The target was an ABM domain-containing protein from Alphaproteobacteria: MIIVTGSVHTQPETATELLALCLEHCARSRAEDGCIAHNVHADCDDPARLVFVEYWRDMGALKAHFALKESRNFVKAARRLSAGGTPMRIFKAEEVKAEG

The starting antibody Fv, numbered sequentially along each chain, was: VH: QVQLQQSGPRLVRPSQTLSLTCAISGDSISNMDHFFSWIRQSPSRGLEWLGRTDYILEAFDDYAVSVKSRITVNPDTSRNQFTLQLNSVTPEDTALYYCARSSPNEDHDELAFDYWGQGTLVTVSS VL: QSALTQPASVSGSPGQSITISCTGTSSDFRHYGYVSWYQQHPDKAPKVLLYEVSKRPSGVSSRFSGSKSGNTASLTISGLQAEDQADYHCSSLDPGFETVFGGGTKLTVL

Here is the predicted structure of the unmutated complex.
């Protein structure tokens, strides 16, 4: 399983536009083969910061996701509209069940 | 007009590093709409994809499992080119090496190669 | 790492139609299973003929057509001409996002 975390930092003049793009990107991504979950969240300590948390079946699914034209168009828009970039981290992970 | 022009040595000794360069004109190595790959061809294995650059996922190895431990593909934005380094070569790495471009589509089930370099025949021999 | 099977050779006479197959397993293709085809003349780089199973780039003759049924893609060349004598390769992305090529098919025009 692959976990991705990413963020964008909104600016007052374009915050509504960037939020809409993030929500549309999450909705498109959830329909993709190998997407387990793809959601965006506001940071309670910094409301201008939007945080993505994504779950992907494997690296093949994630690579295919970033190859899609609409995904690449989103990344271009996010890099243009976000203050301070669009940092992302990718983890290979195994879920550990807390209950037997 | 897009052109991919290859350069590099044609003879490499066993255990050394094979190093090739692909220079891009009419496009950019940092173009977020395109991928740039290395592919090789031999009589015994046919066409074999080795790896690609991905400007979005640049921190991740995007290499064929068969060569993953020995390969590096590096973009060079200042020269608008990308390189192949294949370490610890053997005579089995003797092949015709190509660089090629592909573009994303609206779904993720294909990356067709629309432009190819001229090919570089590399012989690995003592 | 070739998982796509092509016949080693095919032949046809000028004016005829020929078909070249490219067969994988259900686990060799990604979700939509798109296939591309390349023509390669001797001492030349491959040139894309078809992508997305059946789409032709600008400048490729309508004599080249493609289809896919189940796990078998097909390239059909109608009105066979002497210049069609070449090697033909199919390609797809596997579930790991690696590009896979077929073994190649040598077409001989008799």
């Amino acid at each position: 399983m692959i976990i991705v975390t990413g963020s964008v930092h909104t600016q007052p003049e374009t915050a509504t536009e960037l939020l809409a793009l993030c929500l549309e990107h999450c909705a498109r991504s959830r329909a993709e083969d190998g997407c387990i979950a793809h959601n965006v969240h506001a940071d309670c300590d910094d409301p201008a910061r939007l945080v993505f948390v994504e779950y992907w079946r494997d690296m093949g699914a994630l690579k295919a996701h970033f190859a899609l034209k609409e995904s690449r168009n989103f990344v271009k828009a996010a890099r243009r509209l976000s203050a301070g970039g669009t940092p992302m981290r990718i983890f290979k992970a195994e879920e550990v069940k807390a209950e037997g | 007009q897009v052109q991919l022009q290859q350069s590099g040595p044609r003879l490499v000794r066993p255990s050394q590093t094979l190093s090739l360069t692909c220079a891009i004109s009419g496009d950019s190595i940092s173009n977020m709409d395109h991928f740039f790959s290395w592919i090789r061809q031999s009589p015994s294995r046919g066409l074999e994809w080795l790896g690609r650059t991905d400007y979005i996922l640049e921190a991740f190895d995007d290499y064929a499992v068969s060569v993953k431990s020995r390969i590096t593909v590096n973009p060079d934005t200042s020269r608008n080119q990308f390189t192949l380094q294949l370490n610890s070569v053997t005579p089995e790495d003797t092949a015709l090496y190509y660089c090629a471009r592909s573009s994303p589509n609206e779904d993720h089930d294909e990356l067709a190669f629309d432009y190819w370099g001229q090919g570089t025949l590399v012989t690995v021999s003592s | 790492q070739s998982a796509l099977t092509q016949p080693a050779s095919v032949s046809g006479s000028p004016g005829q139609s020929i078909t070249i197959s490219c067969t994988g397993t259900s686990s060799d293709f990604r979700h939509y299973g798109y296939v591309s085809w390349y023509q390669q003349h001797p001492d030349k780089a491959p040139k894309v003929l078809l992508y997305e199973v059946s789409k032709r780039p600008s400048g490729v003759s309508s004599r080249f057509s493609g289809s896919k049924s189940g796990n078998t893609a097909s390239l059909t060349i109608s009105g066979l001409q002497a210049e069609d004598q070449a090697d033909y390769h199919c390609s797809s992305l596997d579930p790991g996002f690696e590009t896979v090529f077929g073994g190649g098919t040598k077409l001989t025009v008799l």

All structures and binding outcomes described here were predicted by computer, and none was measured.

In the heavy D33Y + heavy H34D + light H31Y mutant, predicted recognition of the target was far poorer than in the starting design. In CDR-H1, heavy D33 had formed a salt bridge with target K76, while both histidines were peripheral. Losing that charge pair may have mattered, but the mutant could not be placed reliably.

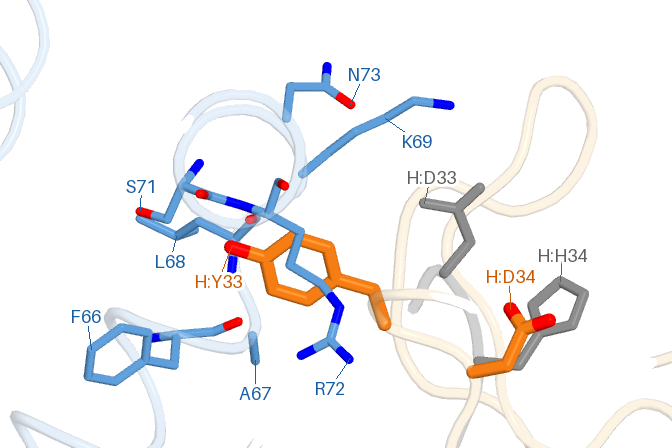
Heavy D33Y + H34D are overlaid on the earlier pose near target K69, R72 and N73, with old side chains gray, new ones orange and target residues blue. These views use one predicted model apiece and draw its polar contacts as dashes; only those that persist from model to model count as bonds in the text.

The heavy F60I + light F97I mutant lost predicted affinity. Heavy F60 (CDR-H2) had rested against target M59, and light F97 (CDR-L3) against target K63, A64 and A67. No dependable pose emerged, though the smaller, branched isoleucines plausibly covered these surfaces less well.

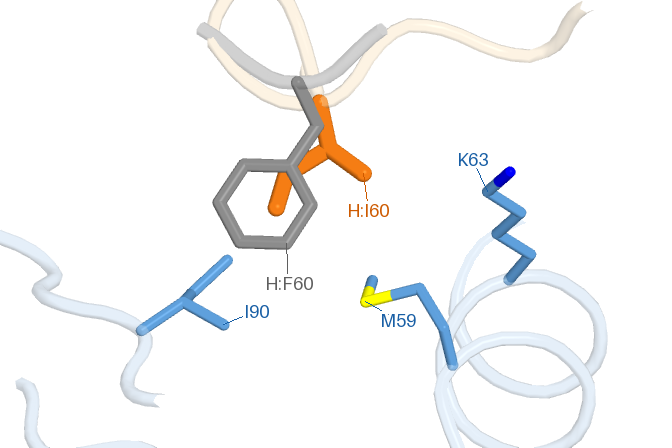
Heavy F60I is shown with target M59, K63 and I90.

The CDR-H2 and CDR-L1 replacements heavy I56L + light H31Y strengthened predicted binding, and this mutant became the incumbent. The leucine kept target R72 and V75, exchanged F66 for K76 and added a backbone hydrogen bond to R79. The tyrosine lay against target A64, whereas the histidine had only grazed target D33. Heavy F60 also gained target L62, F66 and M88, so better hydrophobic burial may have contributed, although neither replacement was isolated.

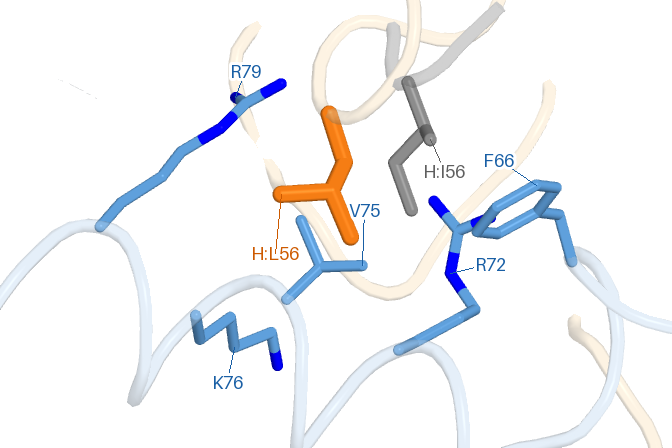
Heavy I56L is shown with target F66, R72, V75, K76 and R79.

In the heavy D54Y + heavy L57R + heavy F60Y + light G96E mutant, modelled recognition was far poorer than in the incumbent. Heavy D54 had paired with target R72, heavy L57 and F60 had covered the hydrophobic patch around target F66, and light G96 had skimmed target G60 and K63. Without a reliable pose, the lost salt bridge and the added polarity over the patch were only possible causes.

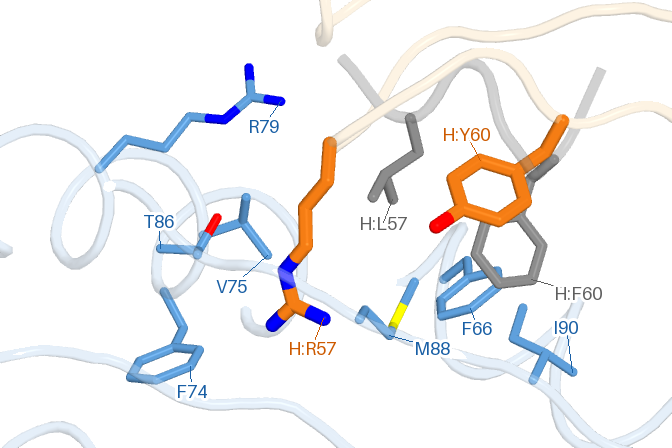
Heavy F60Y + L57R are shown with target F66, V75, M88 and I90.

The heavy D109N + light P95S mutant roughly kept its predicted affinity and was not retained. Heavy position 109 (CDR-H3) had no persistent contact with either side chain, and light position 95 stayed at the margin near target G60. New contacts elsewhere, including a salt bridge from light R30 to target D33, brought no evident benefit.

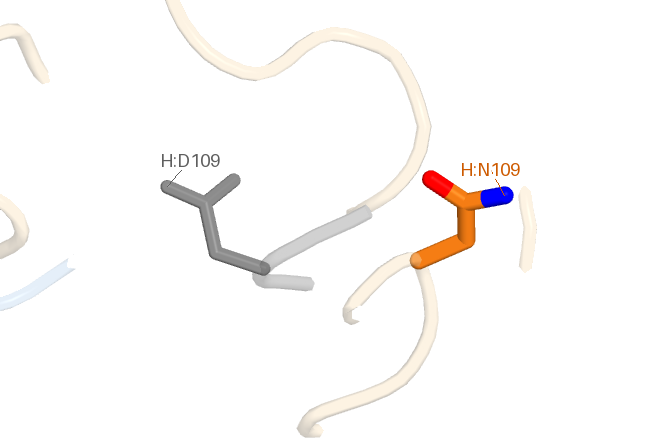
Heavy D109N is shown with the old binder overlaid on the new pose and no target residue nearby.

In the third CDRs, heavy P104D + light F97V weakened predicted binding. The aspartate kept the proline's contact with target R72 and added a salt bridge, but the valine lost the ring's packing against target K63, A64 and A67. That loss probably outweighed the new charge pair.

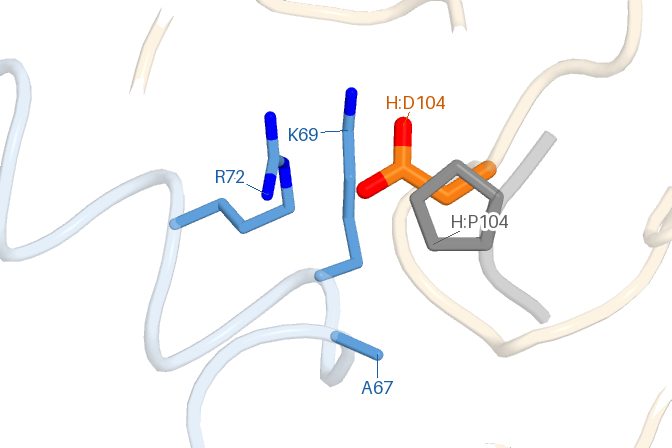
Heavy P104D is shown with target A67, K69 and R72.

In the heavy D54F + L57Y mutant, computed recognition fell far below that of the incumbent. The phenylalanine gave up the salt bridge to target R72 and scarcely reached F66, while heavy position 57 moved from target F66 to V75, T86 and M88. Heavy F60 also lost target L62 and K63. The aromatic contacts apparently could not make up for an acid facing the arginine.

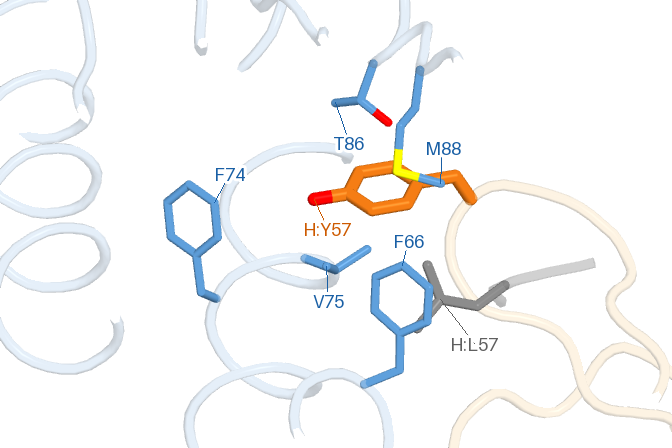
Heavy L57Y is shown with target F66, V75, T86 and M88, with the old binder overlaid on the new pose.

The heavy F35I + Y55P + E106S mutant had about the same expected affinity, and the incumbent stood. Heavy position 35 lost most of its packing against target A67 and R72, the proline only brushed target R79, and the serine gave up a salt bridge to target K69. The contacts did not explain why these losses were tolerated.

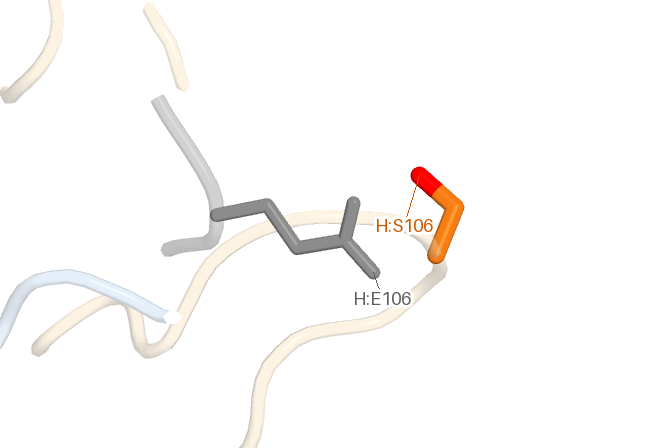
Heavy E106S is shown with the old binder overlaid on the new pose and no target residue in range.

The CDR-H2 and CDR-L3 replacements heavy D54Y + heavy L57F + heavy F60Y + light G96P greatly weakened predicted binding. They altered the residues covering target F66 and removed the acid paired with target R72, leaving no trustworthy pose. Every mutant with an aromatic residue at heavy position 54 had fared badly, suggesting a need for the aspartate, although it was never replaced alone.

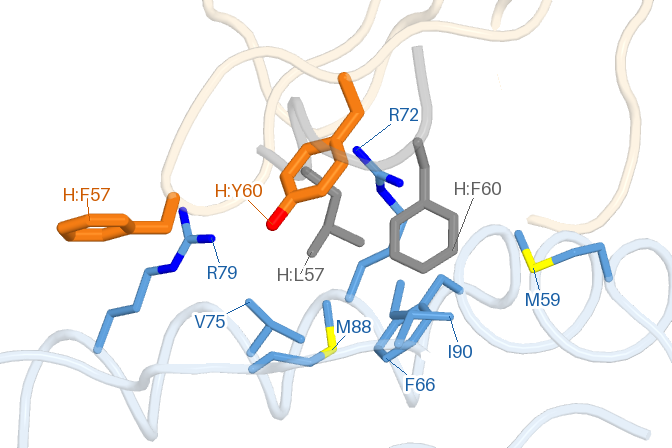
Heavy F60Y + L57F are overlaid on the earlier pose near target M59, F66, M88 and I90.

In the heavy M32Y + H108Y mutant, predicted recognition was much poorer than in the incumbent. Heavy M32 had contacted target K76 and made a backbone hydrogen bond to R72, while heavy H108 had just reached target L68. The tyrosines may have been too bulky, but the pose was too uncertain to tell.

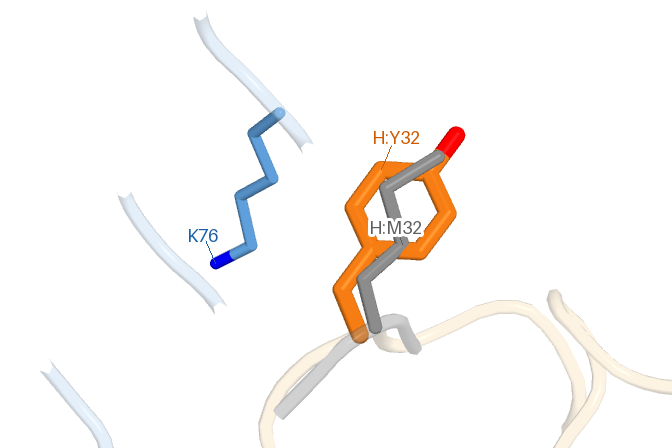
Heavy M32Y is overlaid on the earlier pose beside target K76.

The heavy L57H + light F97K mutant lost modelled affinity. Heavy position 57 left target F66 for M88 and I90, hydrogen bonding to the M88 backbone. The lysine made no lasting contact, and its charge was presumably ill suited to a site beside target K63 that the phenylalanine had filled.

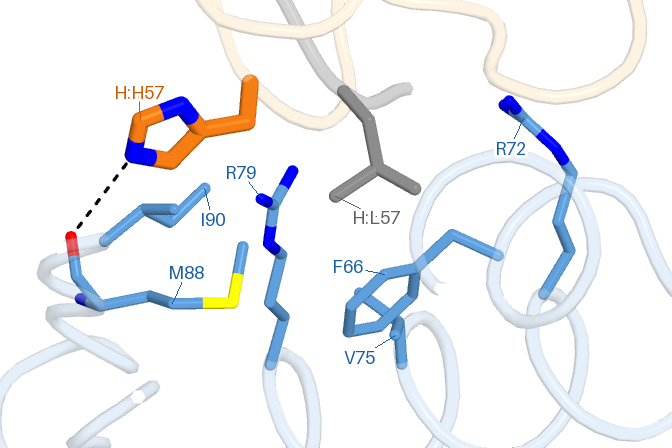
Heavy L57H is shown with target F66, V75, M88 and I90.

In CDR-H2 and CDR-L3, heavy A59W + heavy F60M + light T99P strengthened predicted binding, and all were carried forward. Where the alanine had made no stable contact, the tryptophan spread over target M59, L62, F66, M88 and I90, taking over much of the surface held by heavy F60. The methionine kept target K63 and F66, and light position 99 stayed off the interface. A broad ring beside a flexible neighbour seemed to suit this nonpolar patch, though their effects were not separated.

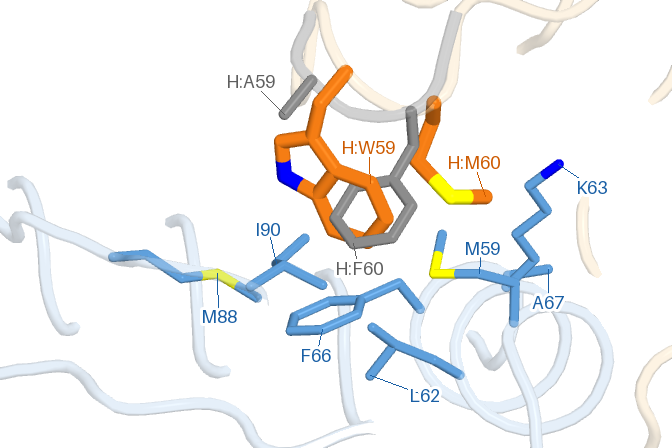
Heavy F60M + A59W are shown with target M59, L62, K63, F66, M88 and I90.

In the heavy F35Y + L56E + M60V mutant, computed recognition was far poorer than in the new incumbent. The original residues had contacted target A67 and R72, R72 and V75, and K63 and F66, respectively. No reliable pose was obtained, but a carboxylate beside target V75, an extra hydroxyl or the shorter valine could each have disturbed packing.

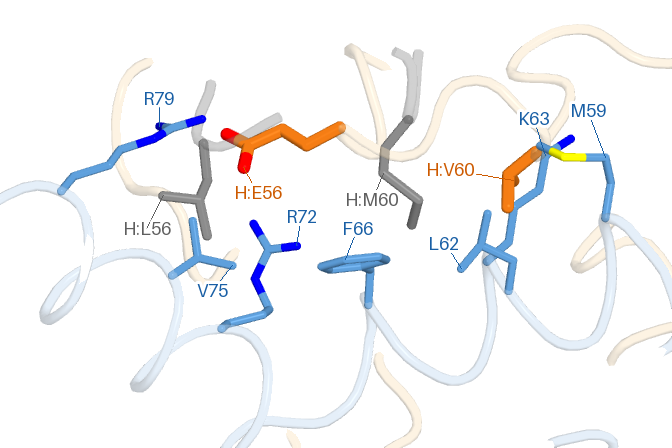
Heavy L56E + M60V are overlaid on the earlier pose near target K63, F66, R72 and V75.

The heavy E106S + D109N mutant lost much of its predicted affinity. The salt bridge from heavy E106 to target K69 and the contact of heavy D109 with target A64 disappeared, and the pose changed. Each replacement had been tolerated in an earlier mutant, so the cost may have reflected the new background or the removal of both CDR-H3 acids together.

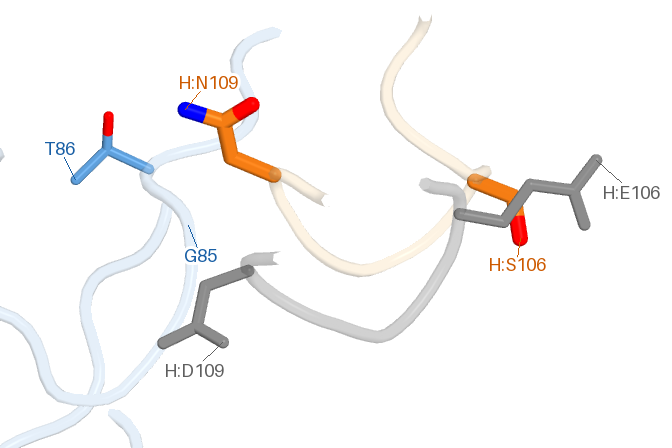
Heavy D109N + E106S are shown with target G85 and T86, with the old binder overlaid on the new pose.

The CDR-H2 and CDR-L3 pair heavy L56I + light F97L sharply weakened modelled binding. The isoleucine preserved the contacts with target R72, V75 and R79, whereas light L97 kept target A64 but lost K63 and A67. The missing ring was the likelier cause, consistent with the other mutants at light position 97.

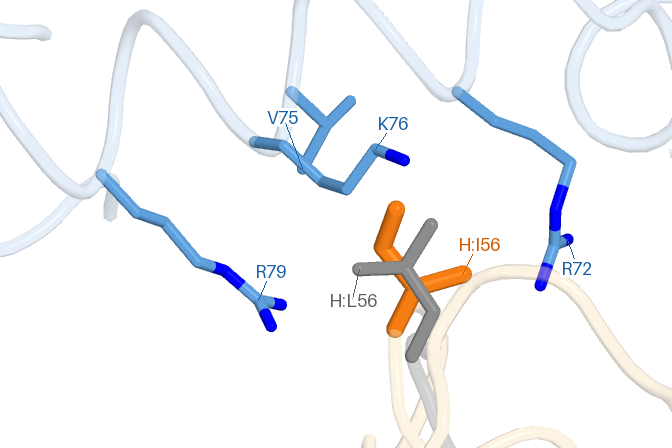
Heavy L56I is shown with target R72, V75, K76 and R79.

In the heavy M32E + heavy P104V + heavy N105G + light P95S mutant, predicted recognition improved over the incumbent, and the replacements were kept. Their own contacts were unchanged: heavy E32 still met target R72 and K76, heavy V104 still met target K69 and R72, and the others remained marginal. However, heavy D33 gained salt bridges to target K69 and R72, and heavy D62 regained packing against target K63. The benefit may therefore have been indirect, with a more acidic CDR-H1 settling against a basic helix.

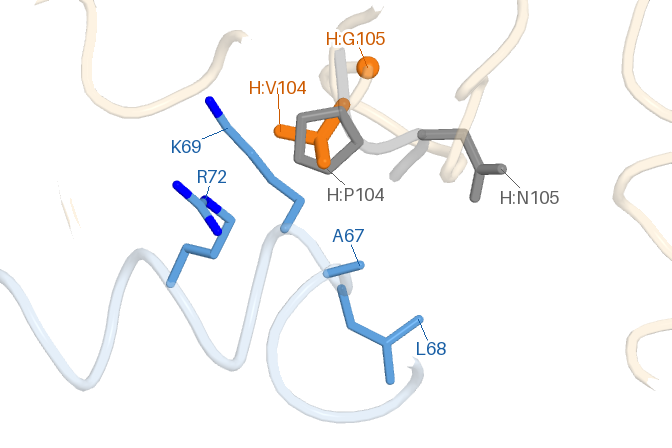
Heavy P104V + N105G are shown with target A67, L68, K69 and R72.

The heavy D109N + light F29V + light P57H mutant approximately kept its predicted affinity and was not adopted. None of these positions engaged the target consistently before or after, which fitted the outcome, although heavy D62 lost its packing against target K63.

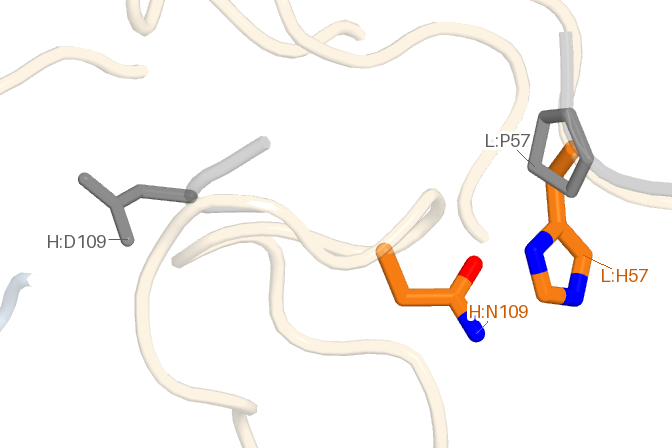
Heavy D109N + light P57H are shown with the old binder overlaid on the new pose and no target residue close by.

The best design overall carried heavy M32E + I56L + A59W + F60M + P104V + N105G and light H31Y + P95S + T99P. It had a confidently modelled interface and was predicted to bind far better than the starting design. Its sequence was: VH: QVQLQQSGPRLVRPSQTLSLTCAISGDSISNEDHFFSWIRQSPSRGLEWLGRTDYLLEWMDDYAVSVKSRITVNPDTSRNQFTLQLNSVTPEDTALYYCARSSVGEDHDELAFDYWGQGTLVTVSS VL: QSALTQPASVSGSPGQSITISCTGTSSDFRYYGYVSWYQQHPDKAPKVLLYEVSKRPSGVSSRFSGSKSGNTASLTISGLQAEDQADYHCSSLDSGFEPVFGGGTKLTVL

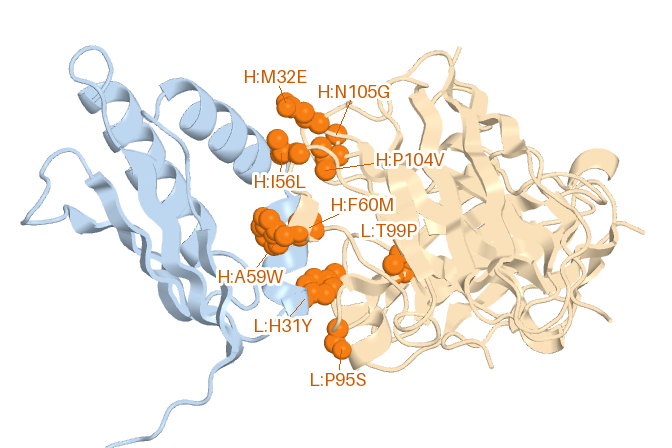
The final complex is shown with the target pale blue, the binder pale orange and side chains that differ from the start as orange spheres.

Although no replacement was tested alone, the predictions favored acidic side chains facing the target's basic residues: heavy D33 against K69, R72 and K76, heavy D54 against R72, and heavy D62 against K63. They also favored a hydrophobic CDR-H2, with heavy L56 on target V75, a large ring at heavy position 59 over target L62, F66, M88 and I90, and nonpolar heavy L57 and M60 alongside. In the light chain they favored aromatic residues around target A64, with F97 lying along the helix and Y31 hydrogen bonding to target R57 and the backbone of G60 and A61. They argued against replacing light F97 with an aliphatic or charged residue, exchanging heavy D33 or D54 for an aromatic one, placing charge at heavy position 56 or 57, and neutralizing heavy E106 and D109 together.